Designing a minibinder against a SecA family domain

A binder for a charged protein surface must compete with water, which already solvates that surface well. The site considered here, on a SecA family profile domain-containing protein from Acidobacteriota, mixes basic and acidic side chains with a few nonpolar ones, mostly in loops.

The target sequence is: MKNDRQPNLFDDKTIETEKILLYALGEFQSRGKILAERELALDRLRGAFKRAAEKFGVDLFSDEEIAKSLENLDAKVKRVQNFVAKHPFRVTIQTDLAERAKQIYQEFGER

The starting binder, of 77 residues, is: NNYDKMSKKEKKKMMRVAKKFDKLYDIVKNYDLSPSELKIIIEIAESILKINKVDFEEGKEFIKELKEYLKEKEKQQ

Structure prediction before any mutation:
């Protein structure tokens, strides 16, 4: 009998990714930057995402992975259509999500 | 200078300033500006901070980055 034993990698990866992104958004705000209710080009968050990926020992996420995960977290994500746009994703993090990100950052703590 | 400590009115003013900087950011990132155009953007950014009398640290970092970028573009001319 053949067992197709694939662990729940989607669930584990999805939870880990969303938590790491929330940590990054919390860390962004911990540096005194305003996150909530502001339409930001995604690249403005890349430093925070890079530091979070490094902290948790994972590969950097692609812009597409970040955009999809943020949509799953109920952030507003749009892709601007512009020949000159080098950074097409815009993200808006609502206040309740920004506060949740602060809580996640505090829970994992910078120690 | 901590945003979280500000009154609701001060937060609203800071948010307006931040959104103006977002527009300047988009201009700089989406157009290949000349040194003269960059100098104008820097002057506008500095004026926004001065007129609104805000301590918007994120905006100060942006201005610093623009000044470094200006130096690199002038070096290439």
């Amino acid at each position: 009998m053949k067992n197709d034993r694939q662990p729940n990698l989607f669930d584990d990866k999805t939870i880990e990714t969303e938590k790491i992104l929330l940590y990054a958004l919390g860390e962004f705000q911990s540096r005194g930057k305003i996150l909530a209710e502001r339409e930001l080009a995604l690249d403005r968050l890349r430093g925070a995402f890079k530091r979070a990926a490094e902290k948790f020992g994972v590969d950097l996420f692609s812009d597409e992975e970040i955009a999809k995960s943020l949509e799953n977290l109920d952030a507003k994500v749009k892709r601007v259509q512009n020949f000159v746009a080098k950074h097409p994703f815009r993200v808006t993090i609502q206040t309740d999500l920004a506060e949740r990100a602060k809580q996640i950052y505090q829970e994992f703590g910078e120690r | 200078n901590n945003y979280d400590k500000m009154s609701k009115k001060e937060k609203k003013k800071m948010m307006r300033v931040a959104k103006k900087f977002d527009k300047l950011y988009d201009i700089v990132k989406n157009y290949d500006l000349s040194p003269s155009e960059l100098k104008i953007i820097i002057e506008i950014a500095e004026s926004i901070l001065k007129i609104n009398k805000v301590d918007f640290e994120e905006g100060k970092e942006f201005i610093k980055e623009l000044k470094e970028y200006l130096k690199e573009k002038e070096k290439q001319q």

All structures and binding outcomes here come from computation, not experiment. Each mutant is made from the best design so far, called the reference, and compared with it. Edited residues always belong to the binder.

The first mutant combines Y3→K and E58→D. Y3, in the N-terminal loop, rests against target I34, while E58, in helix 3, lies against target K33 and forms salt bridges with R38 and R44. Predicted binding is greatly reduced. The mutant cannot be placed reliably on the target, so its contacts are unknown, and either edit could be responsible.

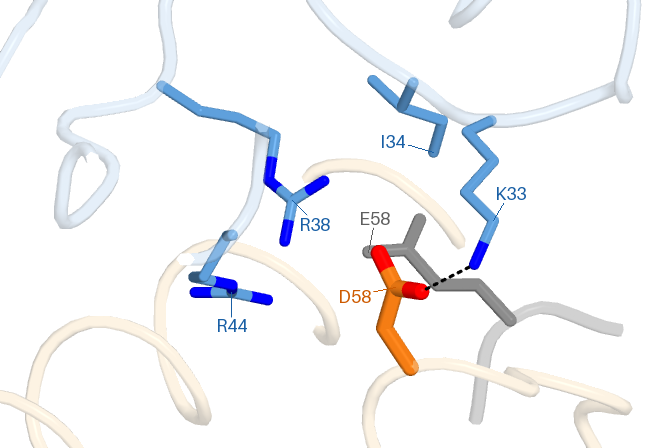
E58→D near target K33, I34, R38 and R44, with the old side chain gray, the new one orange and target residues blue. In every panel, a dashed line is a polar contact in that particular model; the text counts only contacts that most of the models share.

D4→E and M15→K alter a loop aspartate that pairs with target K102 and a helix 1 methionine that leans on target R38. The pair is expected to reduce affinity. No dependable complex emerges, but a lysine beside R38 would plausibly be repelled.

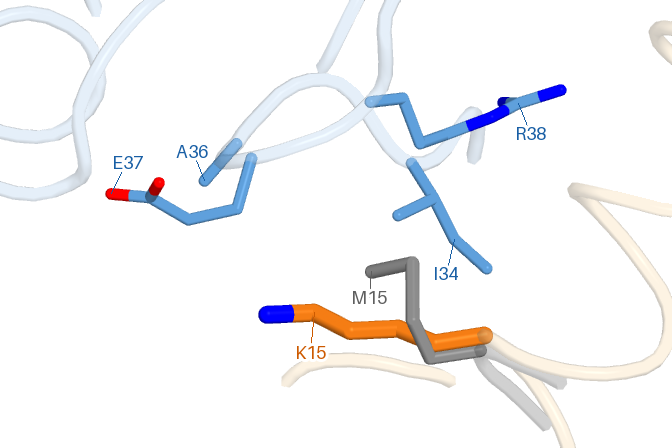
M15→K beside target I34, A36, E37 and R38.

A18→D, at a helix 1 alanine touching target R38, is combined with E58→D, which shortens the acid bridging R38 and R44. This is predicted to impair binding severely, and the binding mode becomes uncertain. Although aspartate complements arginine in charge, position 18 may lack room for it.

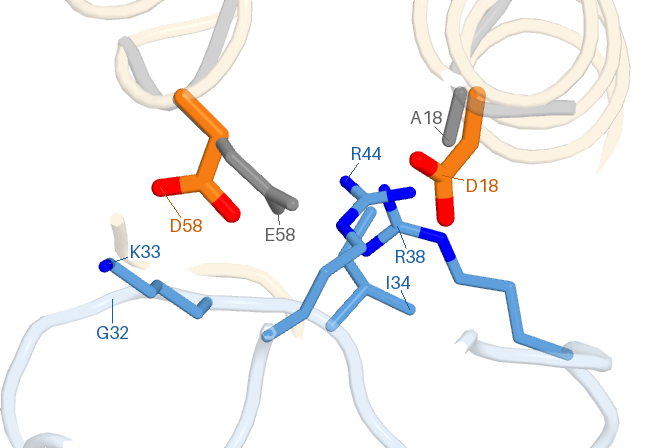
A18→D and E58→D overlaid on the reference, near target K33, I34, R38 and R44.

The same A18→D edit beside target R38 now accompanies Y25→Q. Y25, in helix 1, hydrogen-bonds to target D43 and lies against R44. Predicted binding falls sharply, with no well-defined complex. Crowding at 18 and loss of the ring at 25 are both possible causes.

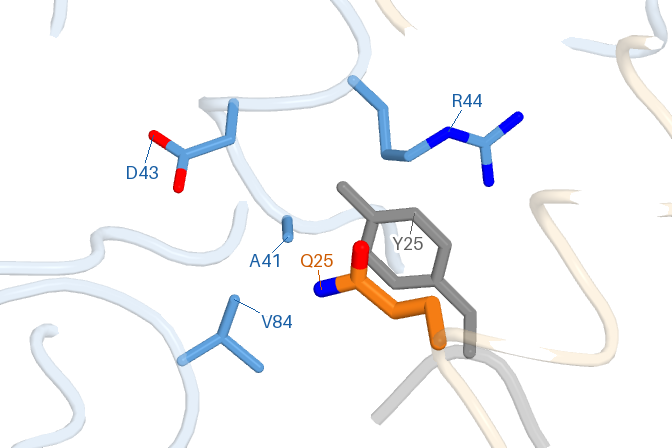
Y25→Q among target A41, D43, R44 and V84.

K29→Y and N30→D change helix 1 residues that only graze the target, the former at K86 and the latter at V84, A85, K86 and R90. The edits are expected to enhance affinity, and both enter the reference. Y29 contacts and hydrogen-bonds to target D43, while D30 does the same with target N82 and forms a salt bridge with R90. Replacing glancing contacts with specific ones probably helps, though neither edit is tested alone.

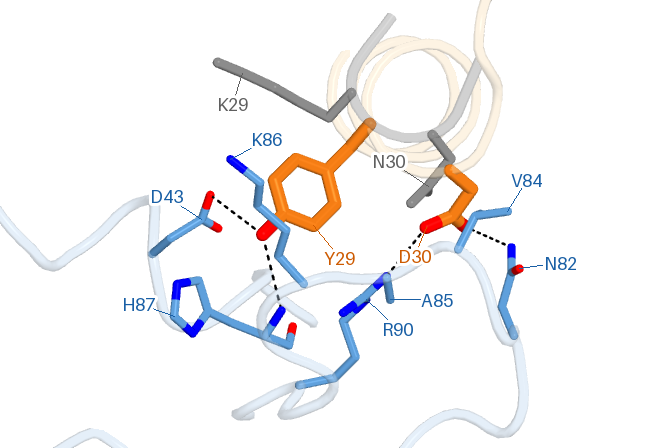
K29→Y and N30→D with target D43, N82, K86 and R90.

M15→F replaces the methionine against target R38. Its partner, E58→L, removes an acid that in this reference touches target K33, hydrogen-bonds to the I34 backbone and pairs with R38. A large loss of affinity is predicted, and the binder's position is unresolved. Leucine can make neither polar interaction, and phenylalanine may also fit poorly.

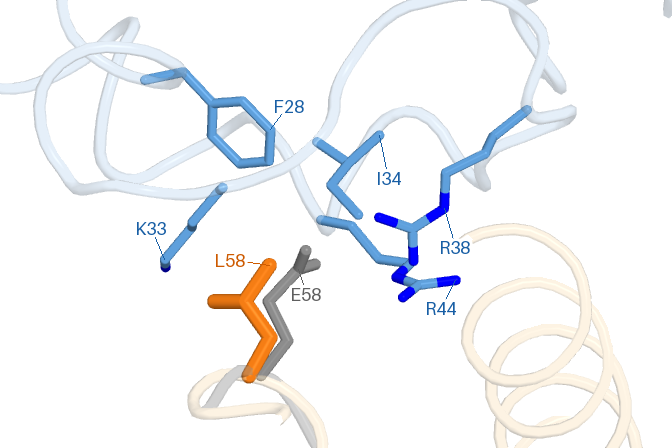
E58→L overlaid on the reference, near target K33, I34, R38 and R44.

D22→W and D30→Y exchange two helix 1 acids for aromatics. D22 bridges target R38 and R44, and D30 engages target N82 and R90. Predicted binding is much reduced. No reliable arrangement is found, plausibly because salt bridges to both arginine patches are removed at once.

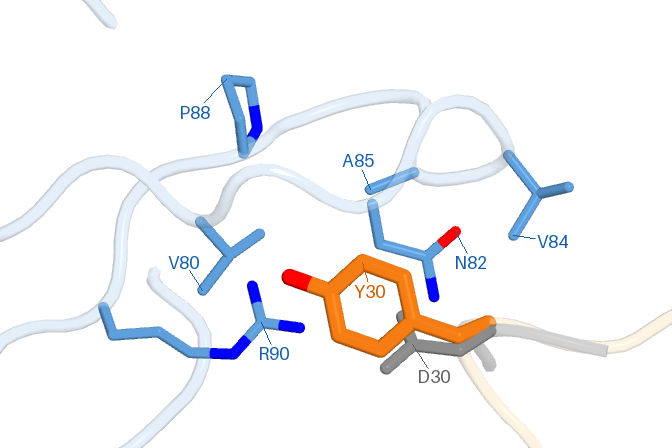
D30→Y overlaid on the reference, near target N82, V84 and R90.

K5→N lies in the binder's N-terminal loop and E43→K in its helix 2, and neither original residue has a lasting contact with the target. Predicted binding is essentially unchanged, so the reference stands. The new side chains also lack steady contacts, which probably explains the tolerance.

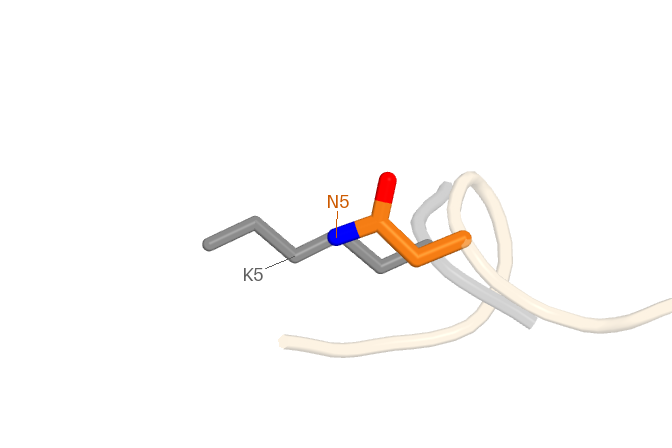
K5→N, with no target residue close enough to draw.

Y3→I changes the tyrosine on target I34, and E58→W replaces the glutamate that meets target K33, I34 and R38. Together they are predicted to impair binding greatly. The new contacts cannot be assigned, but tryptophan brings bulk without charge to a position that seems to need an acid.

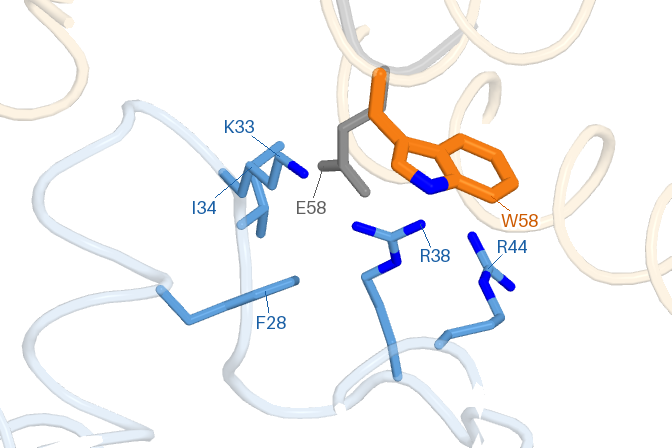
E58→W overlaid on the reference, near target F28, K33, I34, R38 and R44.

With A18→H and D30→M, the residue against target R38 grows and the partner of target N82 and R90 loses its charge. Expected affinity drops steeply, and the modelled complex is unreliable. Histidine may crowd R38, while methionine cannot form the R90 salt bridge.

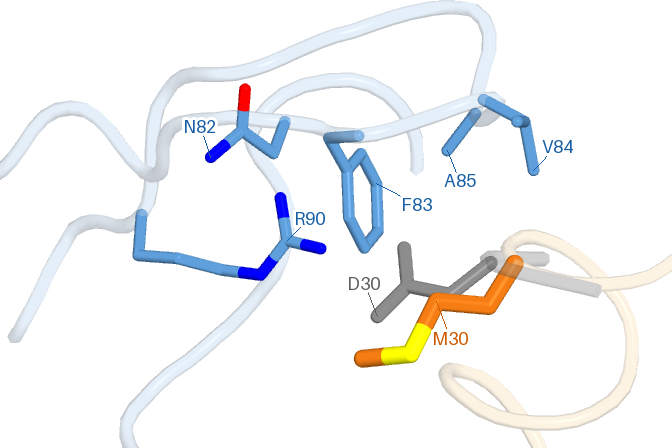
D30→M beside target N82, V84 and R90.

Y25→I removes the tyrosine that meets target D43 and R44, and F56→Q changes a loop residue that brushes target I34 and R38. Predicted binding is strongly reduced. I25 still touches R44 but makes no hydrogen bond to D43, Q56 skims only I34, and binder E58 loses its hold on target K33 and the I34 backbone. New contacts from binder Y29 to target A41 and H87, and from the D30 backbone to target N82, apparently fail to compensate.

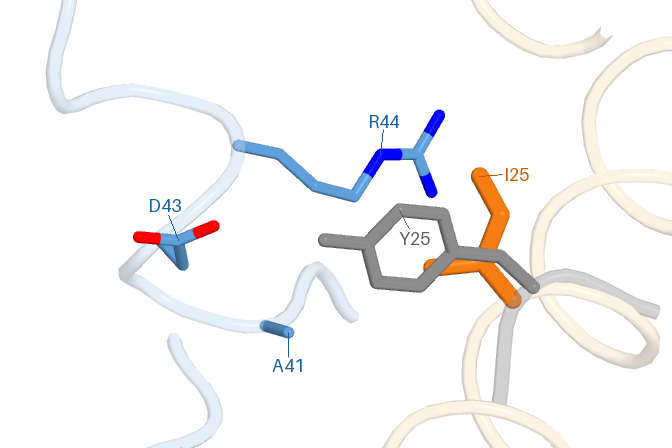
Y25→I with target A41, D43 and R44.

M14→W and A18→E enlarge two helix 1 residues, one in faint contact with target I34 and the other against target R38. The combination is expected to reduce affinity greatly and yields no trustworthy geometry. Crowding at 18 would fit the aspartate and histidine mutants too, although the tryptophan may contribute.

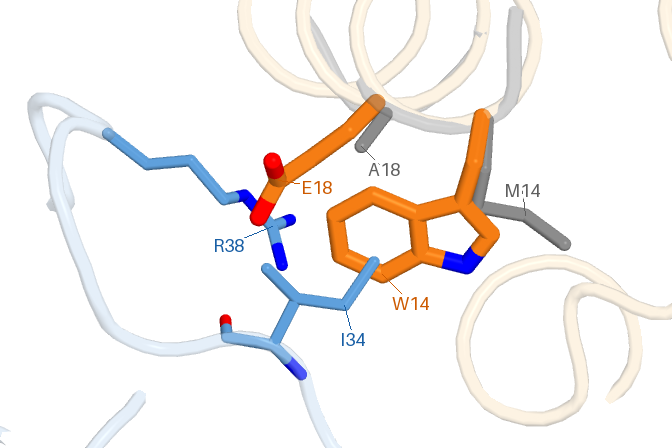
M14→W and A18→E overlaid on the reference, near target I34 and R38.

Y3→Q alters the contact with target I34, while D30→E lengthens the acid that engages target N82 and R90. Binding is predicted to be far weaker. Q3 still touches I34 and adds hydrogen bonds to the target backbone at G32 and K33. E30, however, makes only a hydrogen bond from its own backbone to N82, and binder Y25 loses its bond to target D43. The missing R90 salt bridge suggests that side-chain length matters as well as charge.

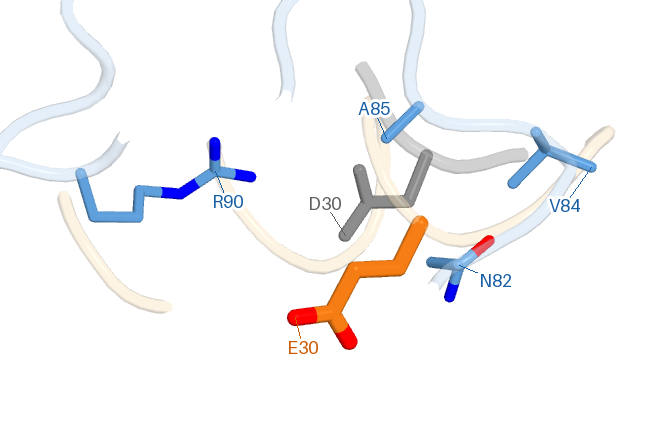
D30→E near target N82, V84, A85 and R90.

D55→N neutralizes a loop residue with no persistent target contact, and E58→D shortens the acid reaching target K33, I34 and R38. Predicted binding is greatly reduced, with no settled orientation. Suspicion falls on E58→D as the edit at the interface, though an indirect effect of N55 is possible.

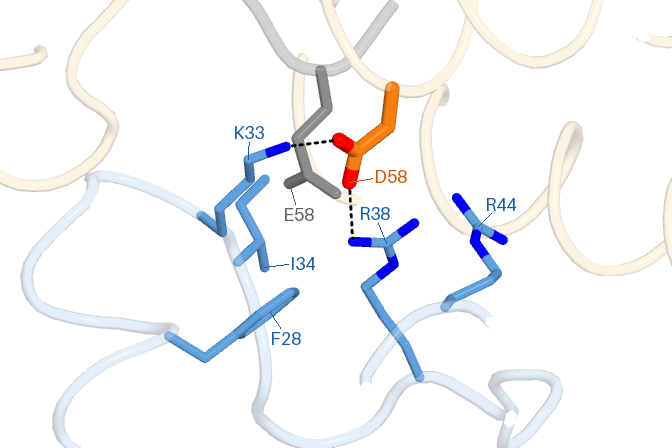
E58→D among target F28, K33, I34, R38 and R44.

M15→L and K19→R lie one turn apart in helix 1, where M15 rests on target R38 and K19 just reaches target E37. Predicted binding is improved, and this mutant becomes the reference. L15 contacts both E37 and R38, and R19 hydrogen-bonds to the E37 backbone. Broader nonpolar contact and the longer reach of arginine may together secure this target loop.

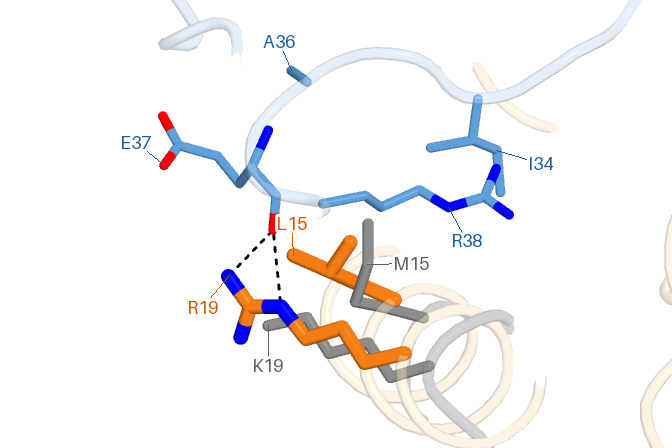
M15→L and K19→R beside target I34, A36, E37 and R38.

D30→K reverses the charge paired with target R90. It comes with E58→D, at a glutamate that now bridges target R38 and R44 besides meeting K33 and I34. The edits are predicted to impair binding severely. The complex is too uncertain to interpret, but repulsion between K30 and R90 could compound the shorter reach at 58.

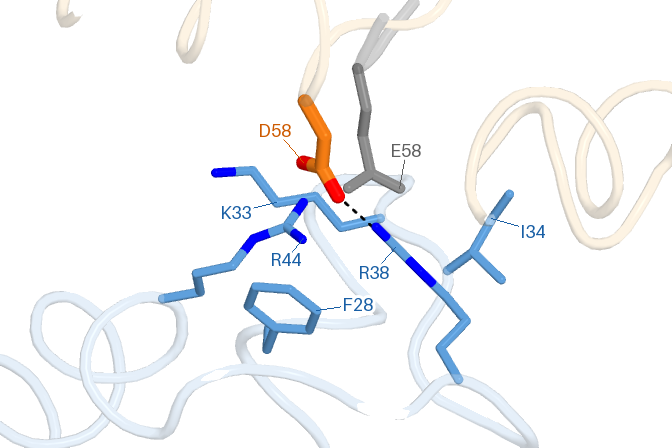
E58→D with target K33, I34, R38 and R44.

K20→S in helix 1 and Y69→K in helix 3 replace residues that make no consistent contact with the target. They are expected to enhance affinity, and both are carried forward. Neither new residue engages the target steadily, so the contacts do not explain the gain.

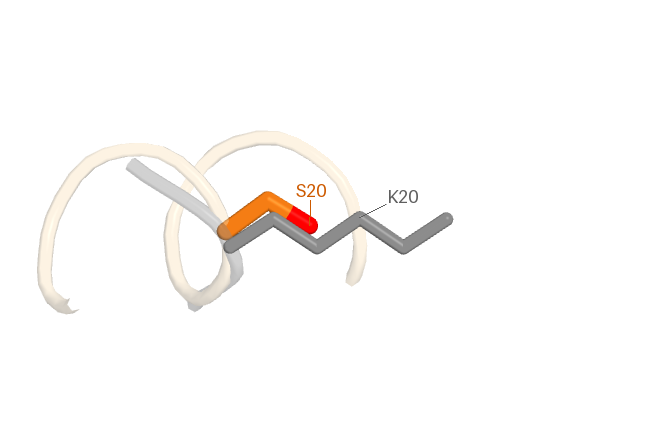
K20→S, with no target residue near enough to show.

A18→E places an acid at the position touching target R38, and Y25→W enlarges a ring that in this reference lies against target A41 and R44. A steep fall in affinity is expected. No clear binding mode is found, but glutamate may again crowd position 18, and tryptophan may not fit where tyrosine does.

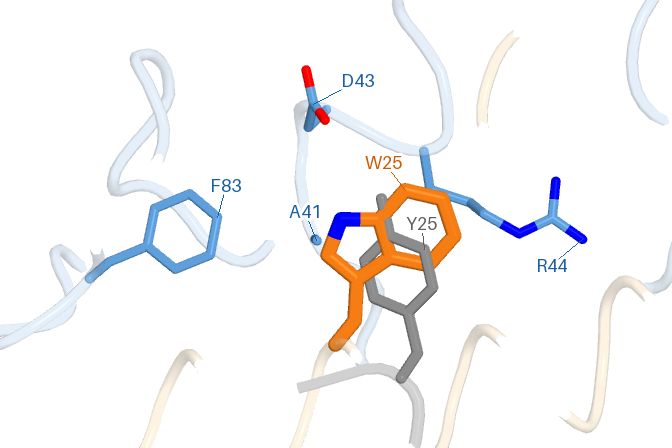
Y25→W among target A41, D43, R44 and F83.

Y29→I changes a tyrosine that no longer holds a steady target contact in this reference, and E58→D shortens the acid touching target K33 and bridging R38 and R44. Predicted binding is reduced. I29 lightly brushes target A41, H87 and R90, while D58 keeps K33 and R38 but loses R44, probably for lack of reach. Binder L15 also loses target E37, although binder D4 escapes the like charge of target E99.

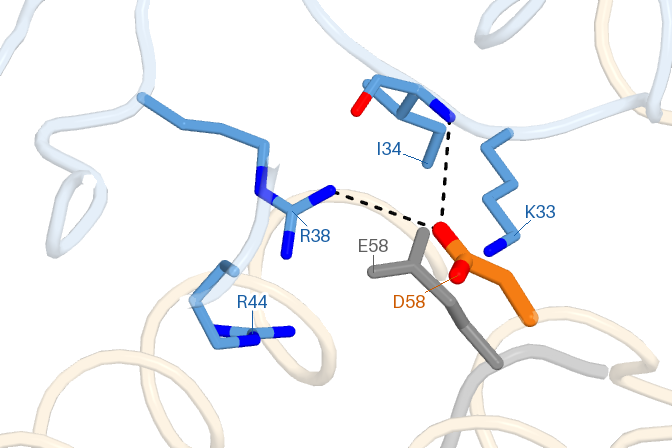
E58→D beside target K33, I34, R38 and R44.

The best design overall carries M15→L, K19→R, K20→S, K29→Y, N30→D and Y69→K. It is predicted to bind far better than the starting binder, and its interface is modelled with confidence.

Its sequence is: NNYDKMSKKEKKKMLRVARSFDKLYDIVYDYDLSPSELKIIIEIAESILKINKVDFEEGKEFIKELKEKLKEKEKQQ

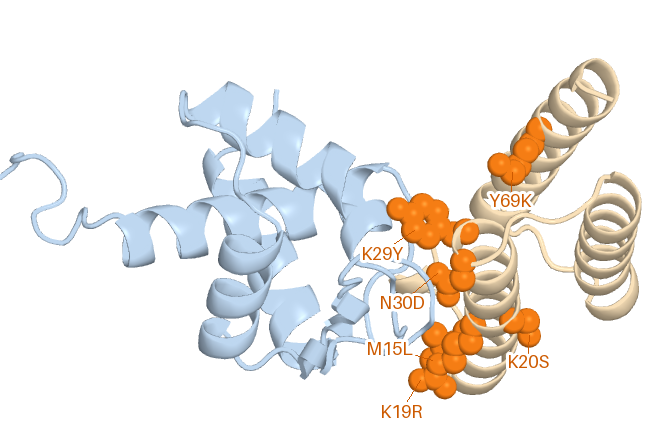
The whole final complex, with the target pale blue, the binder pale orange and the side chains that differ from the start as orange spheres.

Against this target, the predictions favor acids of the proper length facing its arginines. Binder D22 and E58 pair with target R38 and R44, and binder D26 and D30 with target R90. Around these salt bridges, binder Y3 and M14 cover target I34, leucine at 15 and a small alanine at 18 lie against target R38, and tyrosine at 25 rests on target A41 and R44. Arginine at 19 adds a hydrogen bond to the backbone of target E37, and binder D4 pairs with target K102.

Because the edits come in pairs, each single preference is an inference. With that caution, the predictions argue against enlarging position 18, replacing the tyrosine at 3 or 25, or putting lysine or phenylalanine at 15. Above all, they favor keeping aspartate at 30 and glutamate at 58, where even an exchange of one acid for the other accompanies weaker predicted binding.